Researcher: The target is a bacterial methyltransferase domain-containing protein, possibly just one domain of it, and the binder is a nanobody.

Target sequence: MATLEFGEEGARQVERTYATPDVVAQRAQVLALLAPQAGERVLDIGSGPGYLAESIADAVGPTGAVHGLDPSEAMNALAKARCTSRPWVHIQ

Starting design: QVQLVESGGGLVQAGGSLRLSCAASGSIFDIYAEGWYRQAPGKQRELVAAIYKSGYIYYADSVKGRFTLSRDNAKNTVYLQMNSLKPEDTAVYYCNVRSIRDYWGQGTQVTVSS

Folding the sequences together gives this model.
């Protein structure tokens, strides 16, 4: 029981970790390599709390799409909340 | 090293207006989106308004019709005109530029008194 409830707390902790300077820098390197272009459709496997999906969504813009996949329901909930203002993002 | 500098925040009575400005200290290339986030005490940061490379402009439902985002390309400055301000708009407002790197300003306080 504690492990399952820790899963939601663990998801919040992962979300905080994704906002740290080192992880932010790693995400920038990923974006530079991916080089998403306006109108592109991108699949983000292991989208977690949605930081990369959000960044890709801004790069491809509303004429493109981002599909985020993560096996964790707790992560998907965080990602959906983060990306709610971007209807071209689809979290599953 | 590029810095974003916000200005125009302050204290205003409900129903009043403020205009926020965000100027970059240097050039940022390949901008995907520019806009404003806000964070009220005890709340998560939320996107208020953003303009995308395509020209599409997003507004949060809570500010639609009251806030207007615009950009002056000659001055490399983004503006947020905030009209009909409500106490619920009280927050620190952050300028954000999304490119390969994510740029944030230091924030400017907006306080709306009833």
């Amino acid at each position: 029981m504690a492990t399952l409830e820790f899963g939601e707390e663990g998801a919040r902790q992962v979300e905080r970790t994704y906002a740290t300077p080192d992880v932010v820098a790693q995400r920038a390197q990923v974006l530079a390599l991916l080089a998403p272009q306006a109108g592109e459709r991108v699949l983000d496997i292991g989208s977690g709390p949605g930081y990369l999906a959000e960044s890709i969504a801004d790069a491809v813009g509303p004429t493109g799409a981002v599909h985020g996949l993560d096996p964790s329901e707790a992560m998907n909930a965080l990602a959906k909340a983060r990306c709610t203002s971007r209807p071209w993002v689809h979290i599953q | 090293q590029v810095q974003l500098v916000e200005s125009g925040g302050g204290l205003v009575q409900a129903g009043g207006s403020l205009r926020l400005s965000c100027a970059a200290s240097g050039s940022i290339f390949d901008i995907y989106a520019e806009g404003w986030y806000r964070q009220a005490p005890g709340k998560q940061r939320e996107l208020v308004a953003a303009i995308y490379k395509s020209g599409y402009i997003y507004y949060a439902d809570s500010v639609k019709g009251r806030f207007t985002l615009s950009r002056d390309n000659a001055k490399n400055t983004v503006y947020l005109q905030m009209n009909s301000l409500k106490p619920e708009d009280t927050a620190v407002y952050y300028c954000n530029v999304r490119s390969i790197r994510d740029y944030w300003g230091q924030g400017t306080q907006v306080t709306v008194s009833s």

How does this design sit on the target?

Modeller: The model cannot place it with confidence. Every structure here, and every gain, loss or tie, is a computational estimate rather than a measurement. Nanobody residues are numbered sequentially, not by an antibody scheme.

Researcher: The first trial is Tyr32→Gly in the binder's CDR1, where the tyrosine has no known partner. What happens?

Modeller: Predicted affinity is lower than at the start. The placement remains uncertain, so contacts cannot explain why.

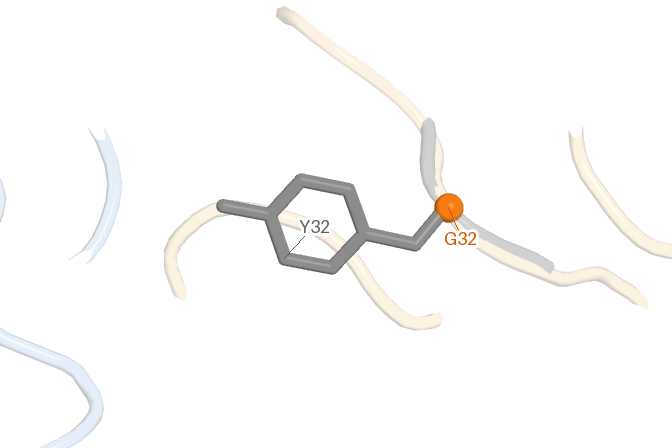
Tyr32→Gly, with the old side chain gray, the new residue orange and no target residue (blue in close-ups) near enough to draw. These views use one predicted model apiece and draw its polar contacts as dashes; only those that persist from model to model count as bonds in the text.

Researcher: What about Arg101→Tyr in CDR3, where the arginine also lacks a defined partner?

Modeller: That is expected to be a stronger binder, and it becomes the best design so far. A pose emerges with Tyr101 against the target's helical Val24 and Ala28. This nonpolar patch probably suits a ring better than a charge.

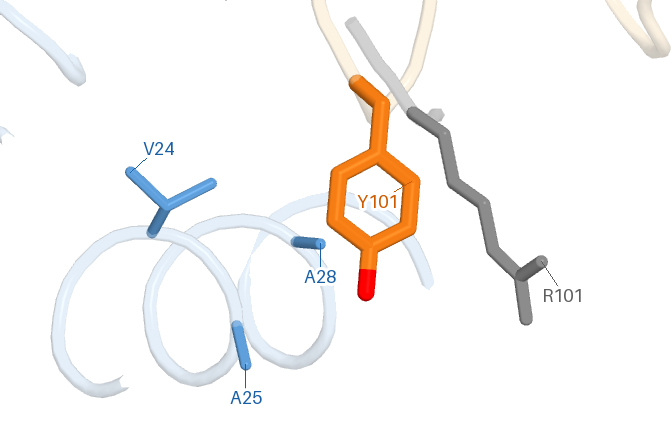
Arg101→Tyr beside target Val24, Ala25 and Ala28.

Researcher: In CDR2, Lys53 makes no consistent contact with the target. How does Lys53→Arg do?

Modeller: The modelled interaction gets stronger, and the mutation is kept. Arg53 hydrogen-bonds to the backbone of target Pro36 and Ala59 and rests against Ala59. With the charge unchanged, the likely advantage is arginine's broad tip, which can bridge separate backbone carbonyls.

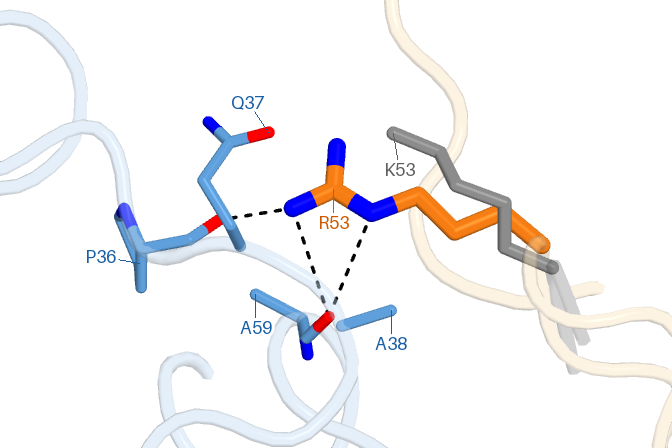
Lys53→Arg near target Pro36, Gln37, Ala38 and Ala59.

Researcher: Tyr58, also in CDR2, only grazes target Ser85. And Tyr58→Phe?

Modeller: Predicted affinity is about level with the best design so far, so tyrosine stays. Phe58 meets target Trp88, while the binder's Arg53 stops resting against Ala59. The hydroxyl seems to matter little.

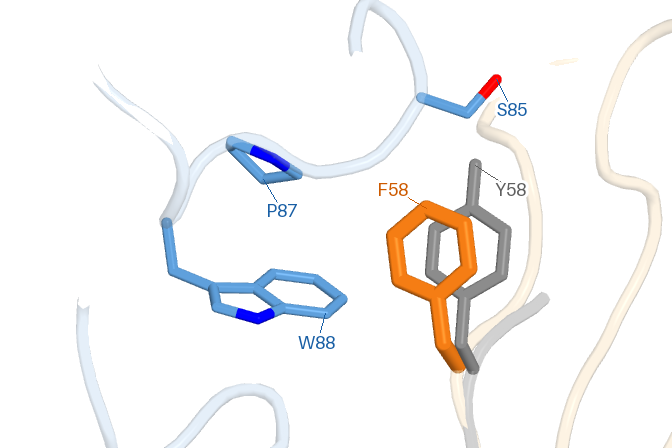
Tyr58→Phe near target Ser85, Pro87 and Trp88.

Researcher: Arg98 in CDR3 forms salt bridges with target Glu54 and Asp58, though it lies near the similarly charged Arg86. What does Arg98→Tyr do?

Modeller: It is expected to hurt badly, and no dependable pose remains. The cause could be the lost charge or a rigid ring fitting poorly among polar side chains; this trial cannot separate them.

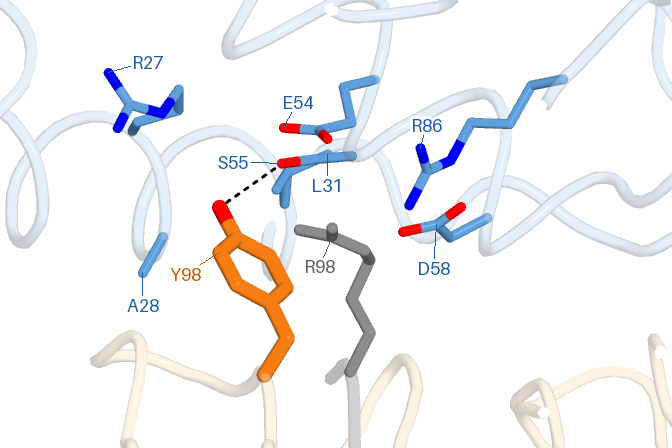
Arg98→Tyr among target residues including Glu54, Asp58 and Arg86.

Researcher: In the best design so far, Tyr32 lies against target Asp58 and Ala59. What about Tyr32→Ser?

Modeller: By the model, that design is far less likely to bind, and its placement becomes uncertain. Serine retains a hydroxyl but, like glycine, lacks the ring, which probably supplies the surface that covers this helix.

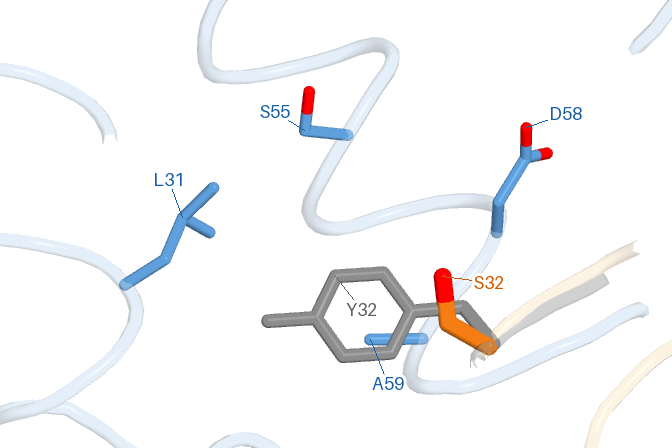
Tyr32→Ser laid onto the earlier pose, near target Leu31, Ser55, Asp58 and Ala59.

Researcher: Tyr56 in CDR2 touches Pro62 in a target loop. How does Tyr56→Gly fare?

Modeller: Predicted affinity is higher, making this the best design so far. Gly56 has no lasting target contact, so contacts don't explain the gain. Glycine may let CDR2 bend more comfortably, but that is conjecture.

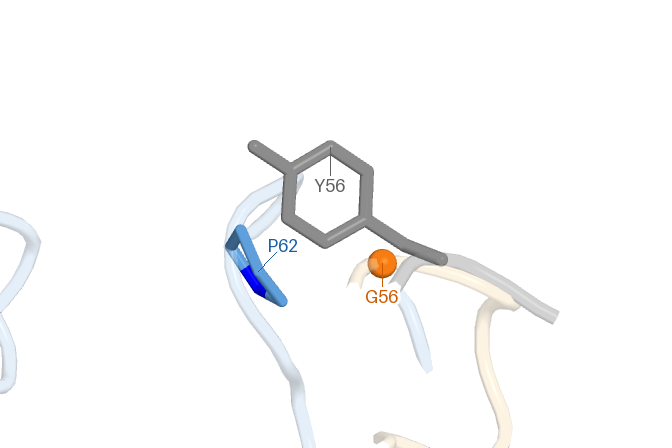
Tyr56→Gly beside target Pro62.

Researcher: Ile100 in CDR3 sits against target Ala28 and Leu31. What comes of Ile100→Tyr?

Modeller: The modelled interaction hardly changes, and isoleucine stays. Tyr100 keeps those partners and reaches Ala32, while binder Tyr32 picks up target Leu31 and binder Tyr101 picks up Ala25. Extra contact apparently need not add strength.

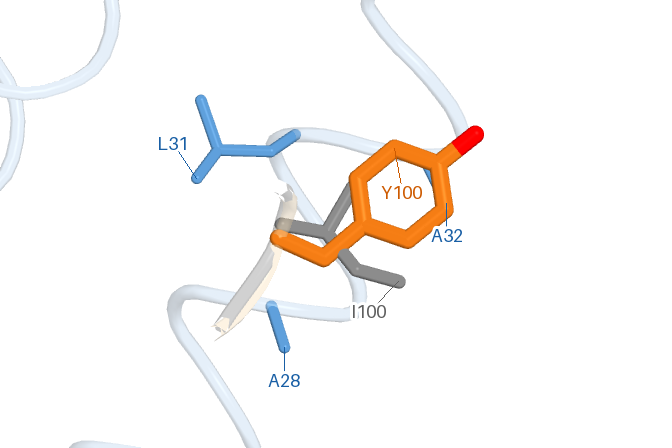
Ile100→Tyr near target Ala28, Leu31 and Ala32.

Researcher: Arg98 still has its salt bridges and now also hydrogen-bonds to target Ser55. What about Arg98→Ser?

Modeller: It is expected neither to help nor to hurt, so arginine remains. Ser98 touches target Asp58 and hydrogen-bonds to it. The salt bridges therefore look dispensable, perhaps because losing them also relieves repulsion from target Arg86. That points to the ring as tyrosine's problem.

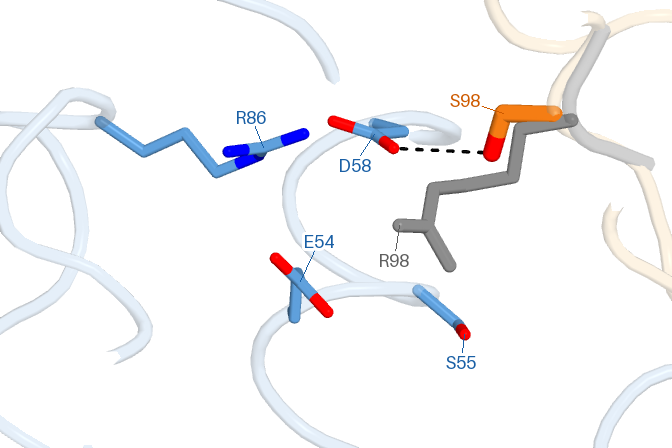
Arg98→Ser near target Glu54, Ser55, Asp58 and Arg86.

Researcher: Ala33 in CDR1 touches target Asp58. Does Ala33→Val change anything?

Modeller: Predicted affinity is much the same, and alanine stays. Val33 also touches Asp58, while binder Arg98 loses its hydrogen bond to target Ser55. The added bulk seems to fit without finding a new partner.

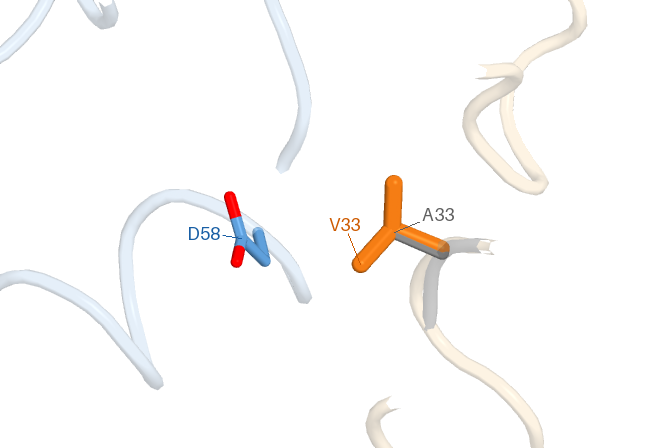
Ala33→Val beside target Asp58.

Researcher: What does Tyr32→Glu do, replacing the ring that lies on target Asp58 and Ala59?

Modeller: That is expected to be a much weaker binder. The pose shifts, with Glu32 forming a salt bridge to target Arg41, hydrogen-bonding to His67 and touching His90. Binder Arg53 loses its backbone hydrogen bonds, and binder Leu47 leaves target Ser85. Losing the ring probably matters again, and Asp58 may also repel glutamate from the original site.

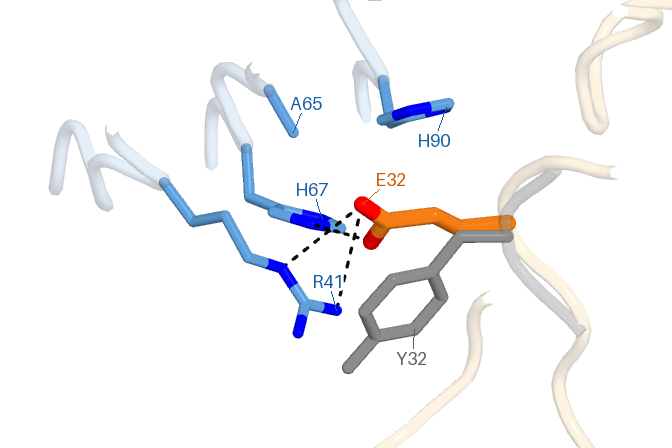
Tyr32→Glu with the old binder laid onto the new pose, near target Arg41, His67 and His90.

Researcher: And Arg98→Phe, replacing the arginine that engages target Glu54, Ser55 and Asp58?

Modeller: The modelled interaction gets far weaker, with no reliable placement. Since serine is tolerated and both aromatics are not, a bulky ring probably crowds this polar site and shields its acidic groups from water.

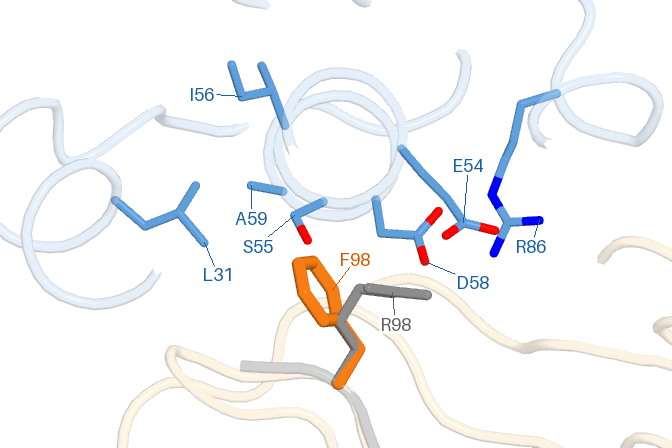
Arg98→Phe laid onto the earlier pose, near target Glu54, Ser55, Asp58 and Arg86.

Researcher: Arg53 hydrogen-bonds to the target backbone at Pro36 and Ala59. How does Arg53→Tyr compare?

Modeller: It is less likely to bind, by the model. Tyr53 finds no stable partner, and binder Arg98 loses its hydrogen bond to target Ser55. Binder Tyr32 and Ser54 gain contact with target Ser55 and Ala38 respectively, but this apparently cannot replace the backbone bonds.

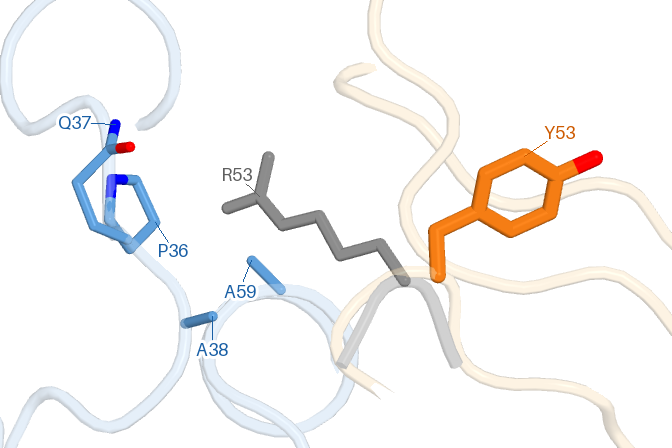
Arg53→Tyr near target Pro36, Gln37, Ala38 and Ala59.

Researcher: What about Arg53→Val, at that same backbone contact?

Modeller: Predicted affinity is much lower. Val53 has no regular hold on the target, though binder Tyr32 gains target Leu31. Valine is short and its side chain cannot hydrogen-bond; taken with lysine and tyrosine, this suggests the site needs both arginine's reach and its tip.

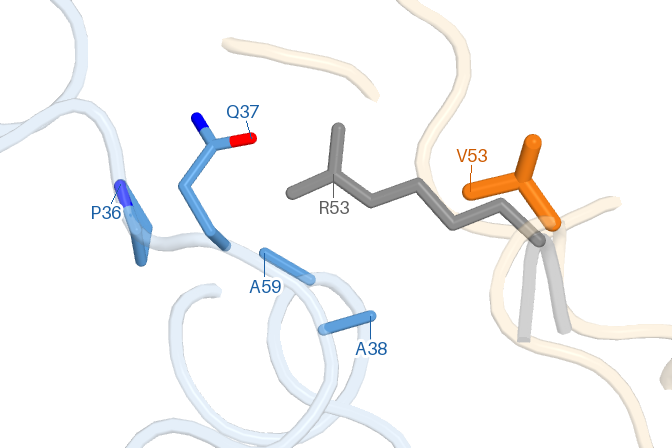
Arg53→Val near target Pro36, Gln37, Ala38 and Ala59.

Researcher: Tyr52 in CDR2 nestles against target Asp58, Pro62 and Trp88. What follows from Tyr52→Asp?

Modeller: The mutation is expected to hurt severely, and the model loses confidence in the pose. It removes a ring suited to proline and tryptophan and would put a negative charge near Asp58. Either could be responsible.

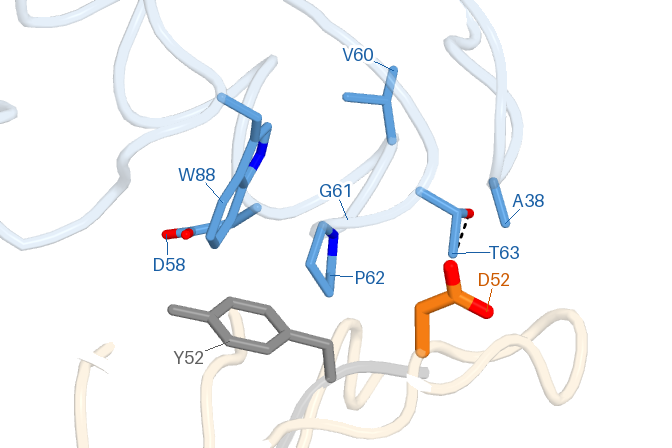
Tyr52→Asp among target residues including Asp58, Pro62 and Trp88.

Researcher: And Ile100→Ala, where isoleucine meets target Ala28 and Leu31?

Modeller: Predicted affinity holds roughly steady, so isoleucine stays. Ala100 keeps only Ala28, while binder Tyr101 gains target Ala25. With larger and smaller replacements both neutral, size seems unimportant here.

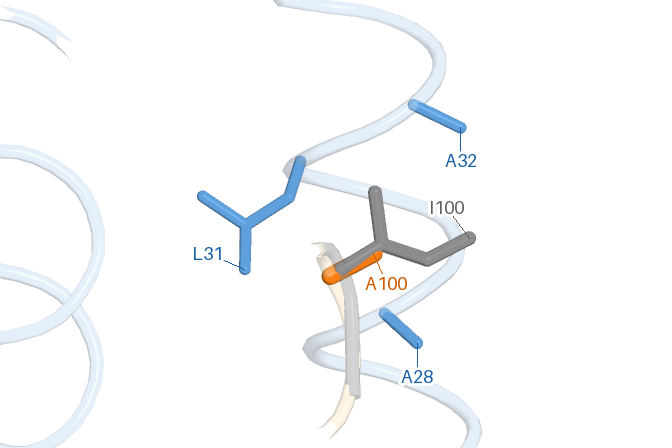
Ile100→Ala near target Ala28, Leu31 and Ala32.

Researcher: Which design is best overall?

Modeller: The one combining Arg101→Tyr, Lys53→Arg and Tyr56→Gly. It is expected to be a far stronger binder than the start, though its predicted interface is only moderately confident.

Final design: QVQLVESGGGLVQAGGSLRLSCAASGSIFDIYAEGWYRQAPGKQRELVAAIYRSGGIYYADSVKGRFTLSRDNAKNTVYLQMNSLKPEDTAVYYCNVRSIYDYWGQGTQVTVSS

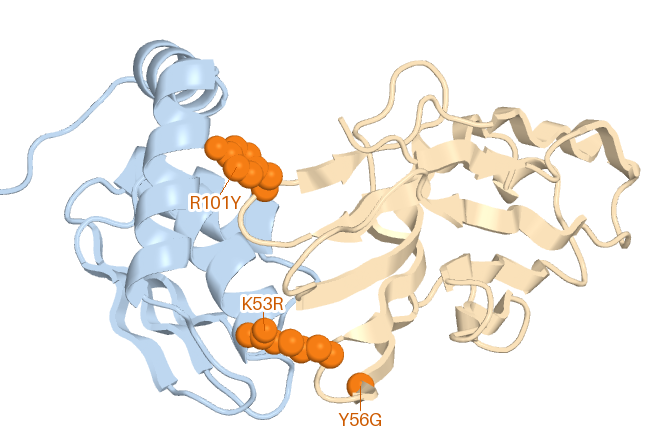
The final complex, with the target pale blue, the binder pale orange and the mutated side chains as orange spheres.

Researcher: What does this target want from a binder?

Modeller: The predictions favor tyrosines at binder position 32, over target Asp58 and Ala59; at 52, against Asp58, Pro62 and Trp88; and at 101, on Val24 and Ala28. They favor arginine at 53, reaching the backbone of Pro36 and Ala59, and glycine over tyrosine at 56. Position 98, facing Asp58, accepts polar arginine or serine.

Binder positions 33, 58 and 100 tolerate the substitutions tried. In the framework, Tyr37 hydrogen-bonds to target Arg86 and Leu47 touches Ser85, but neither is varied. The predictions argue against aromatic rings at 98, replacing Arg53, and swapping the ring for a small or acidic residue at 32 or for aspartate at 52.